The target is the IrrE N-terminal-like domain-containing protein from Eubacteriales.

Target sequence: MGRIKGIVINLIKKYNTSNVYELCDHLNITIKRDKLGSIKGYFLNVYNDMFIILNENIKEWEEPIVIAHELGHILLHKHSNICFLKNYTFCITDKYENEANEFAAHLLIDDKDLDTFSSGYEYVTIEQLSKHFCVPQEFIMYKMRELF

Starting binder, the first reference: GPLELLLALFSVIGQILALYDELDALEKFVAANPGHPKVPAVKARMKEVKAEIKKLQKESFDLQQEANELQDEIDEAQGRPKGKRNN

Backbone model:
Amino acid sequence: MGRIKGIVINLIKKYNTSNVYELCDHLNITIKRDKLGSIKGYFLNVYNDMFIILNENIKEWEEPIVIAHELGHILLHKHSNICFLKNYTFCITDKYENEANEFAAHLLIDDKDLDTFSSGYEYVTIEQLSKHFCVPQEFIMYKMRELF
Amino acid sequence: GPLELLLALFSVIGQILALYDELDALEKFVAANPGHPKVPAVKARMKEVKAEIKKLQKESFDLQQEANELQDEIDEAQGRPKGKRNN
């Protein structure tokens, strides 16, 4: 089991939820919405308070994805520079963004649901999984990488 | 003081967001106009914008660190434990 997946499993077990809004409440993280232009979100740690700032223009279905990504930064990279989320693309030279996306993928894609959904088909595509879980295709790829 | 640090931090964040907007527009220009005579100049500007973003990200981190160190000093002076950071 990979390091990041283990952290996610322990997080879900500790708070008995994988819901990003419930996790923010448990972790005392305040969610704010603001005008961020082309940026989807970022996290901010100031005066010992933690904030996730979401672009006010992202769709409601995308909010859990951005929050899960920022939770990854908060739990894995709290001592690093502020990362401004632009897209979910794998970038070999950006370890911190890749790790945050891997964290988000494990948080948003439950293994049991993945197995149940996949067993209903002889062949399952990345596109079908992405639509079912309402996550970027990149997140399906992060999830499958850990299964190997 | 504390307010001045917060205002400085949000000013730097605002500059970063504006630079990301410029970068997005430049990227779209290149993608839509790959053979345009201005493409080399646009790519040079993109490089400058990326370097400035990196510089400002470091500055925002330093301001964030300074703000948190100030809060630690205030908490200690008031006899409060580091409970907010001992999650």
């Amino acid at each position: 089991m990979g390091r990041i997946k283990g952290i996610v499993i322990n997080l879900i077990k500790k708070y008995n939820t994988s819901n990003v809004y419930e996790l923010c409440d448990h972790l005392n993280i305040t969610i704010k919405r603001d005008k961020l232009g082309s940026i989807k979100g970022y996290f901010l740690n100031v005066y010992n308070d933690m904030f996730i700032i979401l672009n006010e223009n992202i769709k409601e279905w995308e909010e859990p994805i951005v929050i899960a990504h920022e939770l990854g930064h908060i739990l894995l990279h709290k001592h690093s520079n502020i990362c401004f989320l632009k897209n979910y693309t794998f970038c070999i030279t950006d370890k911190y963004e890749n790790e945050a996306n891997e964290f988000a993928a494990h948080l948003l894609i439950d293994d049991k649901d993945l197995d149940t959904f996949s067993s209903g088909y002889e062949y399952v595509t990345i596109e079908q999984l992405s639509k079912h879980f309402c996550v970027p295709q990149e997140f399906i790829m992060y999830k499958m990488r850990e299964l190997f | 003081g504390p307010l001045e640090l917060l205002l400085a931090l949000f000013s730097v964040i605002g500059q970063i967001l504006a630079l990301y907007d410029e970068l997005d527009a430049l990227e779209k220009f290149v993608a839509a106009n790959p053979g345009h005579p201005k493409v080399p100049a646009v790519k040079a500007r993109m490089k400058e914008v990326k370097a400035e973003i990196k510089k400002l990200q470091k500055e925002s981190f330093d301001l964030q660190q300074e703000a948190n160190e100030l809060q630690d000093e205030i908490d200690e002076a008031q006899g409060r434990p580091k409970g907010k950071r001992n999650n």

Every structure and every outcome described here is computed, and none of it has been measured at the bench.

The first mutant is p.Asp21Tyr/p.Asp24Tyr, two substitutions on helix 1 of the binder. In the reference, the side chain of Asp21 hydrogen-bonds to the target's Ser38, both to its side chain and to its backbone, and Asp24 rests against the same serine. Predicted affinity falls sharply, and the reference stands. The model no longer settles on a trustworthy placement, so the tyrosines' contacts cannot be read. A likely reason is that two small, charged side chains give way to bulky aromatic ones, though the pair cannot be separated.

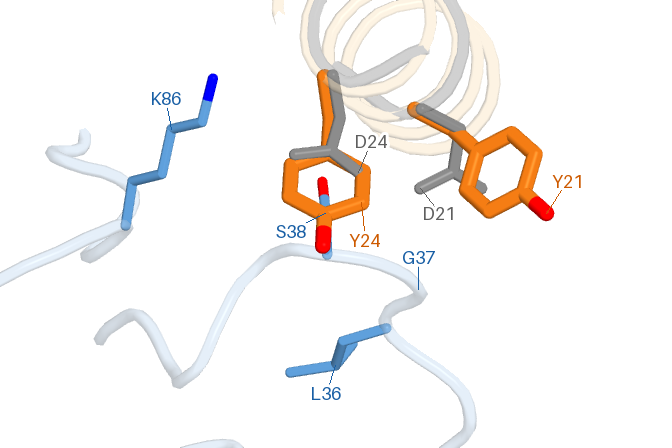
Close-up of p.Asp21Tyr/p.Asp24Tyr laid onto the earlier pose, with old side chains gray, new ones orange and target residues Leu36, Gly37, Ser38 and Lys86 blue. Dashes in these pictures mark polar contacts in a single prediction; the discussion ignores those that don't recur across predictions.

The next mutant is p.Pro2Lys/p.Phe61Tyr/p.Asn86Phe. Pro2, at the start of helix 1, gives a backbone hydrogen bond to the target's Tyr47. Phe61, on helix 2, lies against target residues His79, Ser80 and Asn81, while Asn86, in the C-terminal loop, has no steady partner. Predicted affinity rises, and all three substitutions enter the reference. Lys2 keeps the backbone bond and adds side-chain packing on Tyr47. Tyr61 keeps its neighbors and gains a hydrogen bond to the backbone of His79. Phe86 now covers the target's Met50, Ile74 and Lys78. The added contact, much of it nonpolar, probably helps, but the three shares are unknown.

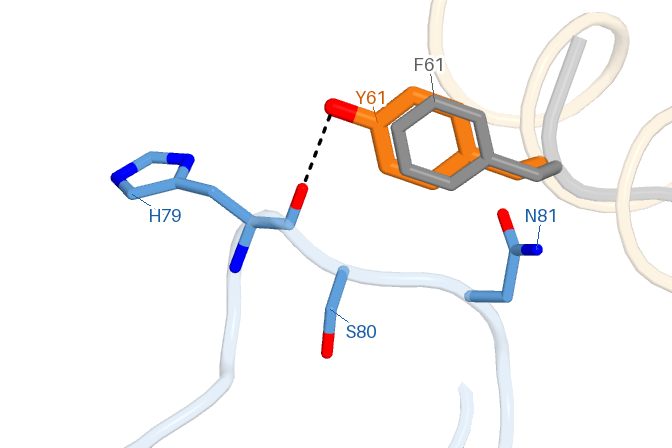
Close-up of p.Phe61Tyr beside target residues His79, Ser80 and Asn81.

p.Lys2Val/p.Leu17Tyr/p.Asp21Thr changes three helix 1 positions. Lys2 touches the target's Tyr47 as just described, Leu17 sits among target residues Leu36, Ile39 and Phe84, and Asp21 holds Ser38. The result is a large predicted loss, so the reference is kept. No reliable pose emerges. Tyrosine is larger and more polar than the leucine it replaces in a greasy setting, and threonine lacks aspartate's charge; either could contribute, and the mutant does not say which.

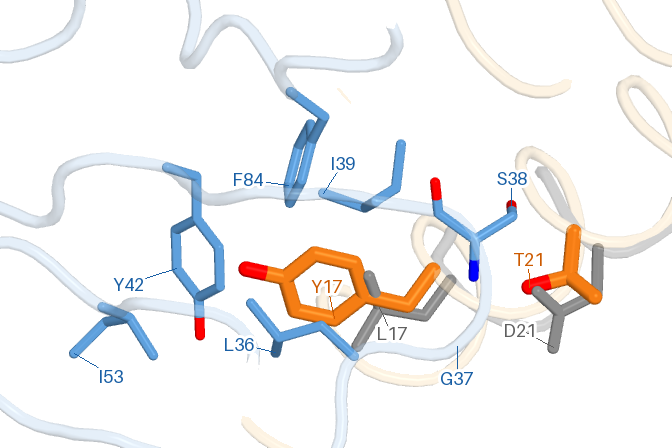
Close-up of p.Leu17Tyr/p.Asp21Thr laid onto the earlier pose, near target residues Leu36, Ser38, Ile39 and Phe84.

p.Lys58Ser/p.Asn87His works at the edges. Lys58, on helix 2, only grazes the target's Asn81. Asn87, the binder's last residue, pairs backbone to backbone with the target's Leu27 and also packs against it. Predicted affinity is essentially unchanged, and neither substitution is carried forward. Ser58 still grazes Asn81, whereas His87 loses its hold on Leu27. The contact at the chain end therefore seems to matter little, at least in this combination.

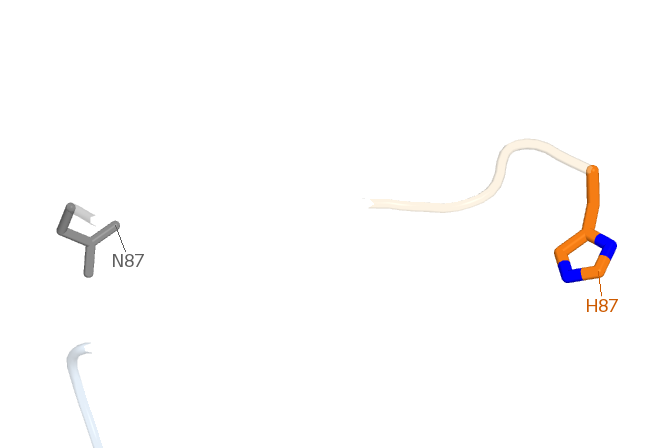
Close-up of p.Asn87His with the old binder laid onto the new pose, where no target residue is close enough to be drawn.

p.Leu17Phe/p.Tyr20Phe alters two neighbors on helix 1. Leu17 fills the space between the target's Leu36, Ile39 and Phe84. Tyr20 lies over Ile39, Phe84 and Lys86, and its backbone hydrogen-bonds to Ser38. Predicted affinity drops by a large margin, and the reference remains in place. The pose is again too uncertain to give contacts. Phenylalanine is bulkier than leucine, which may crowd position 17, and Phe20 lacks tyrosine's hydroxyl; the two effects stay entangled.

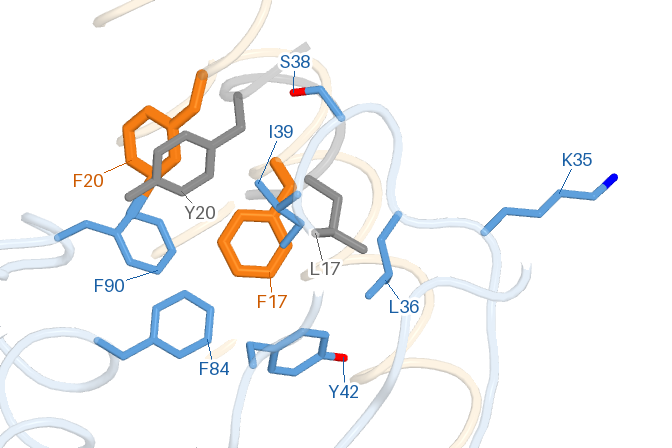
Close-up of p.Leu17Phe/p.Tyr20Phe near target residues Leu36, Ser38, Ile39, Phe84 and others.

p.Leu6Asn/p.Ala67Met approaches one target residue from two helices: Leu6 on helix 1 and Ala67 on helix 2 both pack against the target's Tyr47. There is a predicted gain, and both substitutions join the reference. Asn6 still packs on Tyr47 and now hydrogen-bonds to it as well, while Met67 covers both Val46 and Tyr47. Asn68 also regains a side-chain hydrogen bond to the backbone of the target's Asn45. Methionine's longer nonpolar side chain plausibly accounts for the wider coverage, but the gain belongs to the pair.

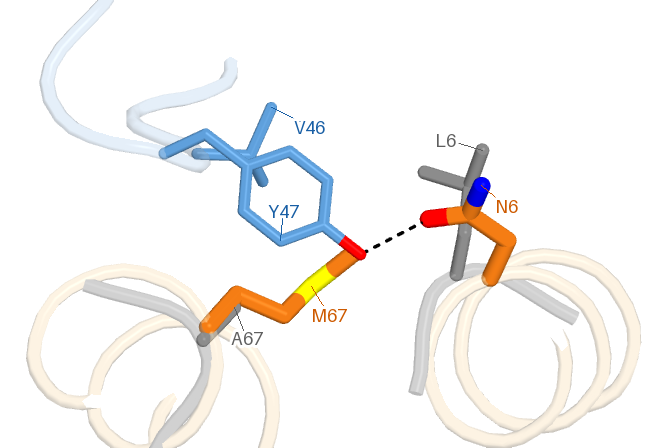
Close-up of p.Leu6Asn/p.Ala67Met around target residues Val46 and Tyr47.

p.Lys2Pro/p.Ile13Leu/p.Phe86Asn restores two starting residues and adds one change on helix 1. Lys2 packs on the target's Tyr47 and bonds to it through its backbone, Ile13 sits on Tyr42 and Leu44, and Phe86 covers Met50 and Ile74. The mutant suffers a large predicted loss, and the reference holds. With no dependable pose, new contacts are unavailable. Leucine is as nonpolar as isoleucine but differently branched, so shape may matter at position 13; the two reversions could equally be involved.

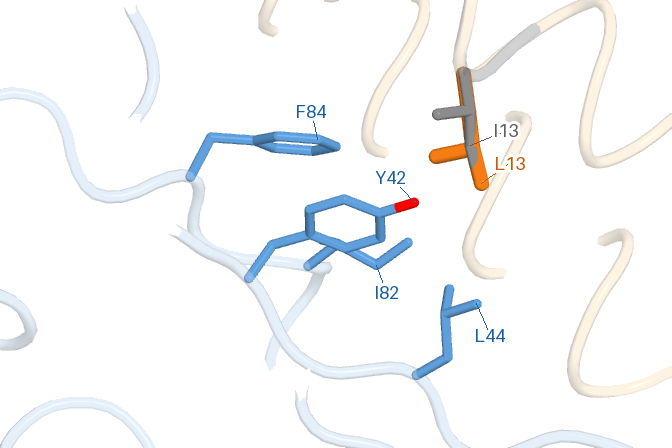
Close-up of p.Ile13Leu laid onto the earlier pose, near target residues Tyr42, Leu44, Ile82 and Phe84.

p.Leu5Ile/p.Leu23Ser touches two marginal helix 1 positions. Leu5 just reaches the target's Tyr47, and Leu23 just reaches Lys86. Even so, predicted affinity falls heavily, and the reference is retained. Ile5 loses its slight contact and Ser23 keeps its own. Elsewhere, the Lys2 backbone bond to Tyr47 disappears, as does the packing of Asn6 on Tyr47 and of Asn68 on Asn45. The local contacts do not explain so large an effect.

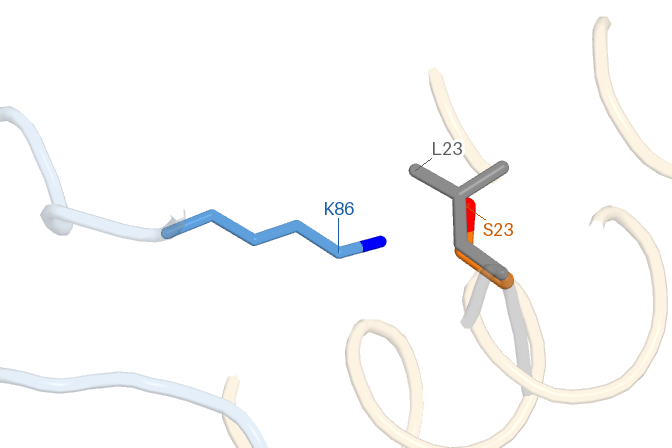
Close-up of p.Leu23Ser beside target residue Lys86.

p.Leu9Met/p.Arg85Gln/p.Phe86Ile spans helix 1 and the C-terminal loop. Leu9 barely meets the target's Val46. Arg85 forms a salt bridge with Asp49, and its backbone bonds to Asn28 and Asn48. Phe86 packs on Met50 and Ile74. Predicted affinity falls, and the reference stays. Met9 behaves like Leu9, but Gln85 and Ile86 find no steady partners. An uncharged glutamine cannot keep the salt bridge, though whether that causes the loss is unresolved.

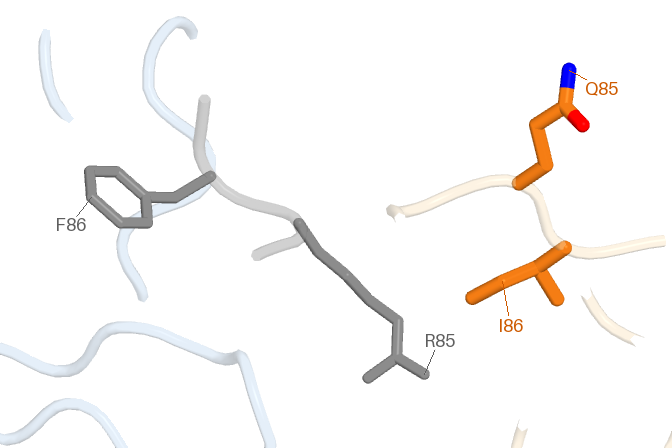
Close-up of p.Arg85Gln/p.Phe86Ile with the old binder laid onto the new pose, where no target residue is close enough to be drawn.

p.Lys2Tyr/p.Met67Leu returns to the surroundings of the target's Tyr47. Lys2 packs there and adds its backbone bond; Met67 covers Tyr47 together with Val46. The outcome is a predicted loss, and neither substitution is adopted. Tyr2 still packs on Tyr47 but without the backbone bond, and Leu67 retains only a faint touch on Val46. Leucine's shorter side chain may reach less of this surface, but the aromatic swap at position 2 cannot be excluded as the cause.

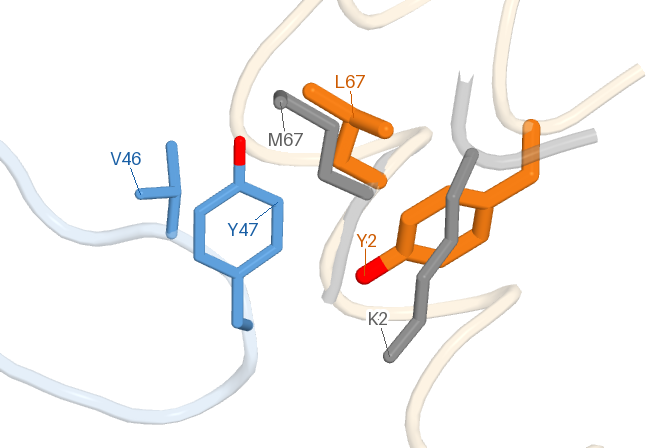
Close-up of p.Lys2Tyr/p.Met67Leu around target residues Val46 and Tyr47.

p.Gln57Thr/p.Gln64Lys/p.Gly83Tyr changes two helix 2 glutamines and a loop glycine. Gln57 packs on the target's Phe84. Gln64 uses its side chain to hydrogen-bond to the backbone of Asn45 and also packs on Val46. Gly83 scarcely meets Asn48. Predicted affinity falls steeply, leaving the reference as it was. The whole pose shifts: Thr57 only brushes Ile82, Lys64 moves to Asn81, and Tyr83 gains nothing. Replacing a neutral glutamine with a charged lysine may disturb the site, but the shared shift prevents a clear assignment.

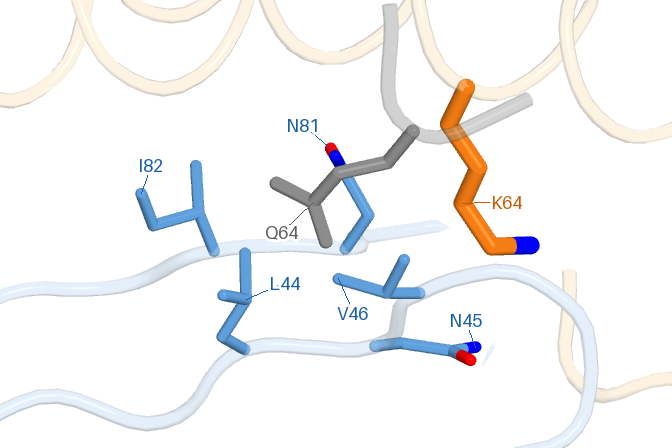
Close-up of p.Gln64Lys near target residues Leu44, Asn45, Val46, Asn81 and Ile82.

p.Met67Ile/p.Arg85Phe pairs a helix 2 change with a loop change. Met67 covers the target's Val46 and Tyr47, and Arg85 holds Asp49, Asn28 and Asn48. Predicted affinity declines, and the reference is unchanged. Ile67 keeps both of its partners, while Phe85, having no charge to pair with Asp49, makes no steady contact. The Lys2 backbone bond to Tyr47 also goes missing. The loss cannot be pinned on either substitution.

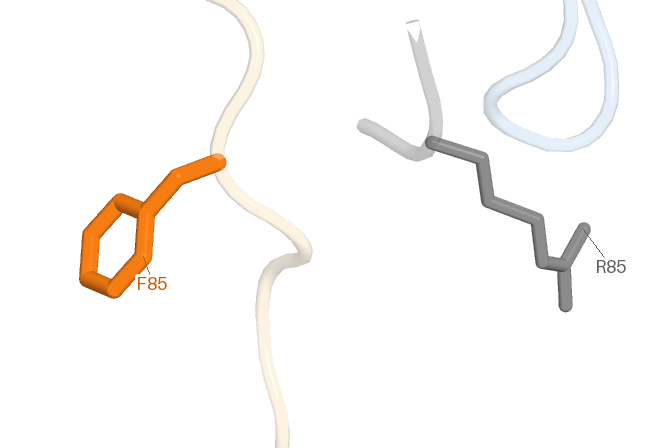
Close-up of p.Arg85Phe with the old binder laid onto the new pose, where no target residue is close enough to be drawn.

p.Asn6Leu/p.Arg85Lys/p.Phe86Asn tests three contact residues together. Asn6 bonds to and packs on the target's Tyr47, Arg85 makes its salt bridge with Asp49, and Phe86 covers Met50 and Ile74. Predicted affinity hardly moves, and the reference is kept. Leu6 merely skims Tyr47, Lys85 has no steady partner despite its positive charge, and Asn86 packs on Leu27 instead. Much contact disappears at little predicted cost, so these three positions look tolerant, unless opposing effects cancel.

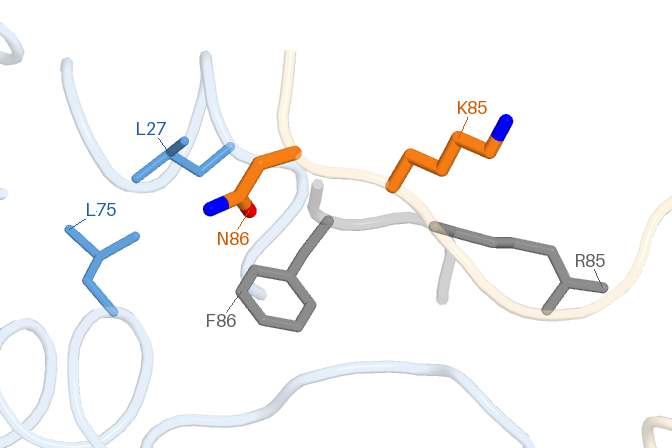
Close-up of p.Arg85Lys/p.Phe86Asn with the old binder laid onto the new pose, near target residues Leu27 and Leu75.

p.Ile13Asn/p.Asp21Gly/p.Gln57Tyr alters both helices. Ile13 packs on the target's Tyr42 and Leu44, Asp21 bonds to Ser38, and Gln57 rests on Phe84. A large predicted loss follows, and nothing is carried forward. The placement is unreliable. Asn13 puts a polar group where a nonpolar one sat, and Gly21 has no side chain with which to bond Ser38; both are plausible contributors, not proven ones.

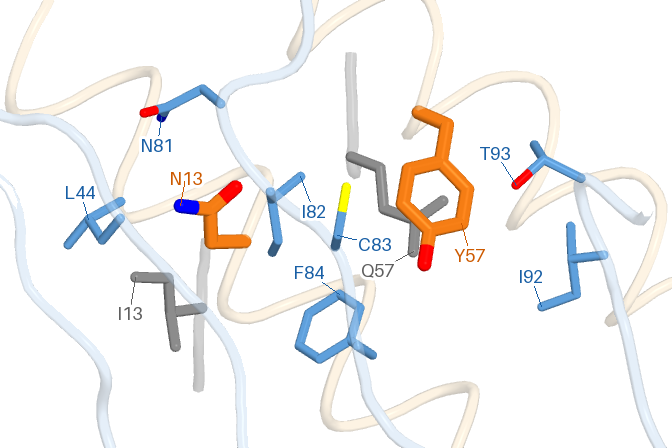
Close-up of p.Ile13Asn/p.Gln57Tyr near target residues Leu44, Ile82, Phe84 and others.

p.Ile13Ala/p.Asp21Asn makes gentler changes at two of those positions, where Ile13 meets the target's Tyr42 and Leu44 and Asp21 meets Ser38. Predicted affinity still falls by a wide margin, and the reference survives. Once more there is no pose firm enough to read. Alanine fills less space than isoleucine, and asparagine is close to aspartate in size but uncharged, so lost bulk, lost charge or both may be responsible.

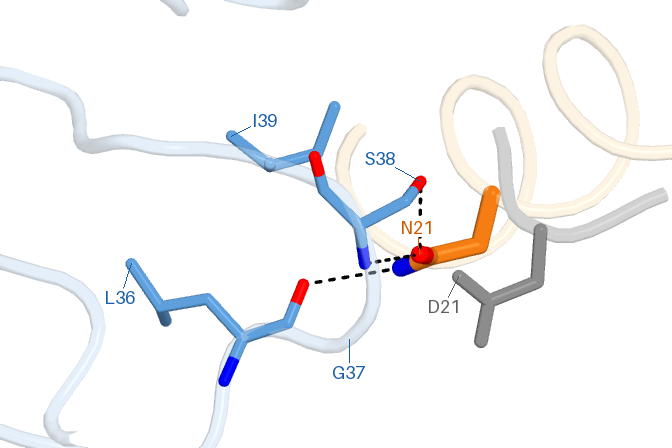
Close-up of p.Asp21Asn near target residues Leu36, Gly37, Ser38 and Ile39.

p.Gln57Lys/p.Lys84Ile joins helix 2 to the loop. Gln57 packs on the target's Phe84, and the binder's own Lys84 lies at the fringe of Asn48 and Lys78. The mutant shows a large predicted loss, so the reference persists. Lys57 still packs on Phe84, and Ile84 still grazes Asn48. Farther away, Tyr20 loses its backbone bond to Ser38 and Asn68 its packing on Asn45. These modest shifts do not account for the size of the drop.

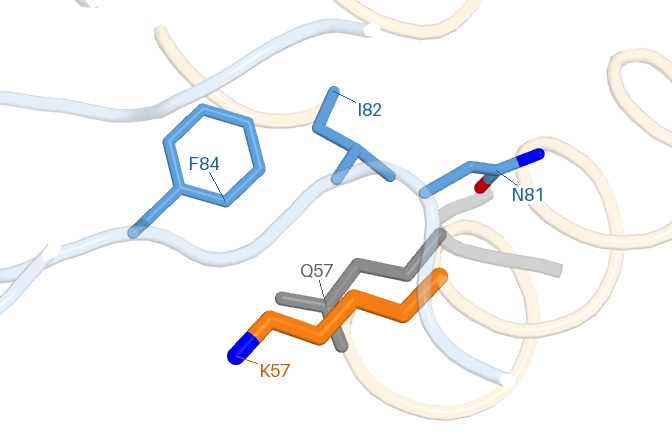
Close-up of p.Gln57Lys near target residues Asn81, Ile82 and Phe84.

p.Ile16Trp/p.Leu23Tyr/p.Gln64Ser enlarges two helix 1 residues and trims one on helix 2. Ile16 packs on the target's Phe84, Leu23 skirts Lys86, and Gln64 bonds to the backbone of Asn45 while packing on Val46. Predicted affinity falls, and the reference does not change. Trp16 keeps Phe84 and Tyr23 gains packing on Lys86, but Ser64 only grazes Asn45 and Val46. Serine's shorter side chain probably explains that lost bond, which may in turn contribute to the decline.

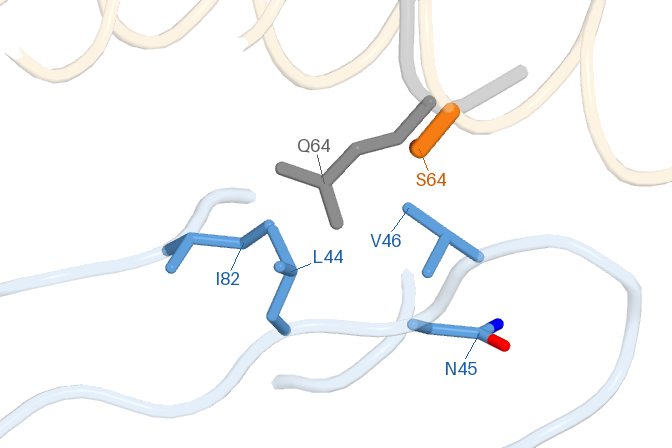
Close-up of p.Gln64Ser near target residues Leu44, Asn45, Val46 and Ile82.

p.Ile16Val/p.Gln71Asn shortens one residue on each helix. Ile16 packs on the target's Phe84, and Gln71 lies against Tyr47 and Asn48. Predicted affinity drops severely, and the reference is kept. Val16 still meets Phe84. Asn71 even gains a side-chain hydrogen bond to the backbone of Tyr47, but it no longer packs on Asn48. Asn6 also lets go of Tyr47, and Arg85 loses its salt bridge with Asp49. The new bond evidently does not compensate, though the contacts leave the cause open.

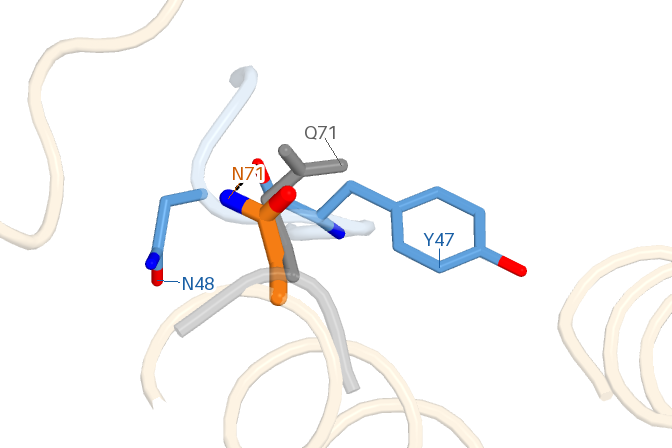
Close-up of p.Gln71Asn beside target residues Tyr47 and Asn48.

p.Asn68Glu/p.Gln71Met/p.Phe86Ile concerns helix 2 and the loop. The side chain of Asn68 hydrogen-bonds to the backbones of the target's Asn45, Tyr47 and Asn48. Gln71 packs on Tyr47 and Asn48, and Phe86 on Met50 and Ile74. Predicted affinity falls far, and the reference remains. Glu68 keeps only packing on Tyr47, Met71 loses Asn48, and Ile86 has no steady contact. Glutamate's negative charge and larger size may not suit the place of a neutral asparagine, but three changes act at once.

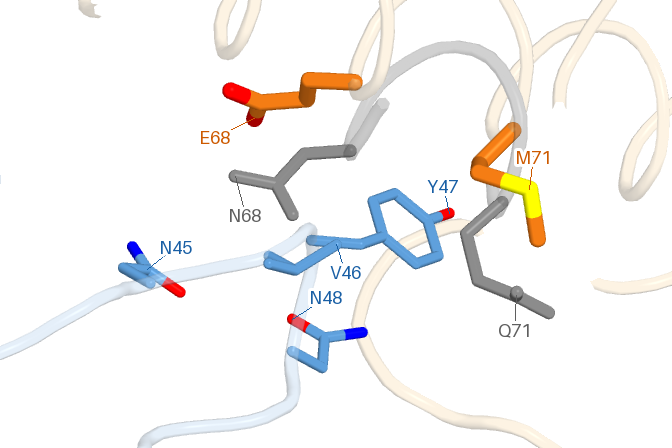
Close-up of p.Asn68Glu/p.Gln71Met near target residues Asn45, Val46, Tyr47 and Asn48.

The best design overall is therefore the reference reached with p.Leu6Asn/p.Ala67Met. Relative to the start it carries p.Pro2Lys/p.Leu6Asn/p.Phe61Tyr/p.Ala67Met/p.Asn86Phe, and its predicted affinity is higher.

Final binder: GKLELNLALFSVIGQILALYDELDALEKFVAANPGHPKVPAVKARMKEVKAEIKKLQKESYDLQQEMNELQDEIDEAQGRPKGKRFN

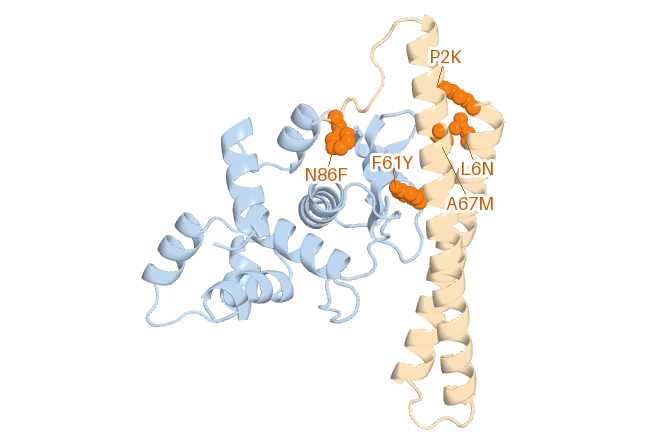
The whole final complex, with the target pale blue, the binder pale orange and the side chains that differ from the start shown as orange spheres.

The predictions favor a two-helix grip on this target. On helix 1, they favor a compact nonpolar residue at 13, against the target's Tyr42 and Leu44, and at 17, among Leu36, Ile39 and Phe84. Isoleucine and leucine, respectively, outrank every alternative tried, always in combinations. Aspartate at 21 suits Ser38; tyrosine, threonine, glycine and asparagine all appear in mutants with large predicted losses, though never alone.

On helix 2, the predictions favor neutral polar side chains that can reach the target's backbone: glutamine at 64 and asparagine at 68. Glutamine also remains the best choice seen at 57 and 71. Around the target's Tyr47 and Val46, methionine at 67 is preferred over the alanine, leucine and isoleucine tried, with lysine at 2 and tyrosine at 61 belonging to the improved design. Their separate contributions remain unknown.

The C-terminal loop is less decisive. Arg85 and Phe86 make attractive contacts, yet one mutant loses them with almost no predicted change, so they are better treated as optional support. What the predictions advise against is oversized or polar replacement at 17, polar or undersized replacement at 13, loss of the charge at 21, and a charged residue at 64 or 68.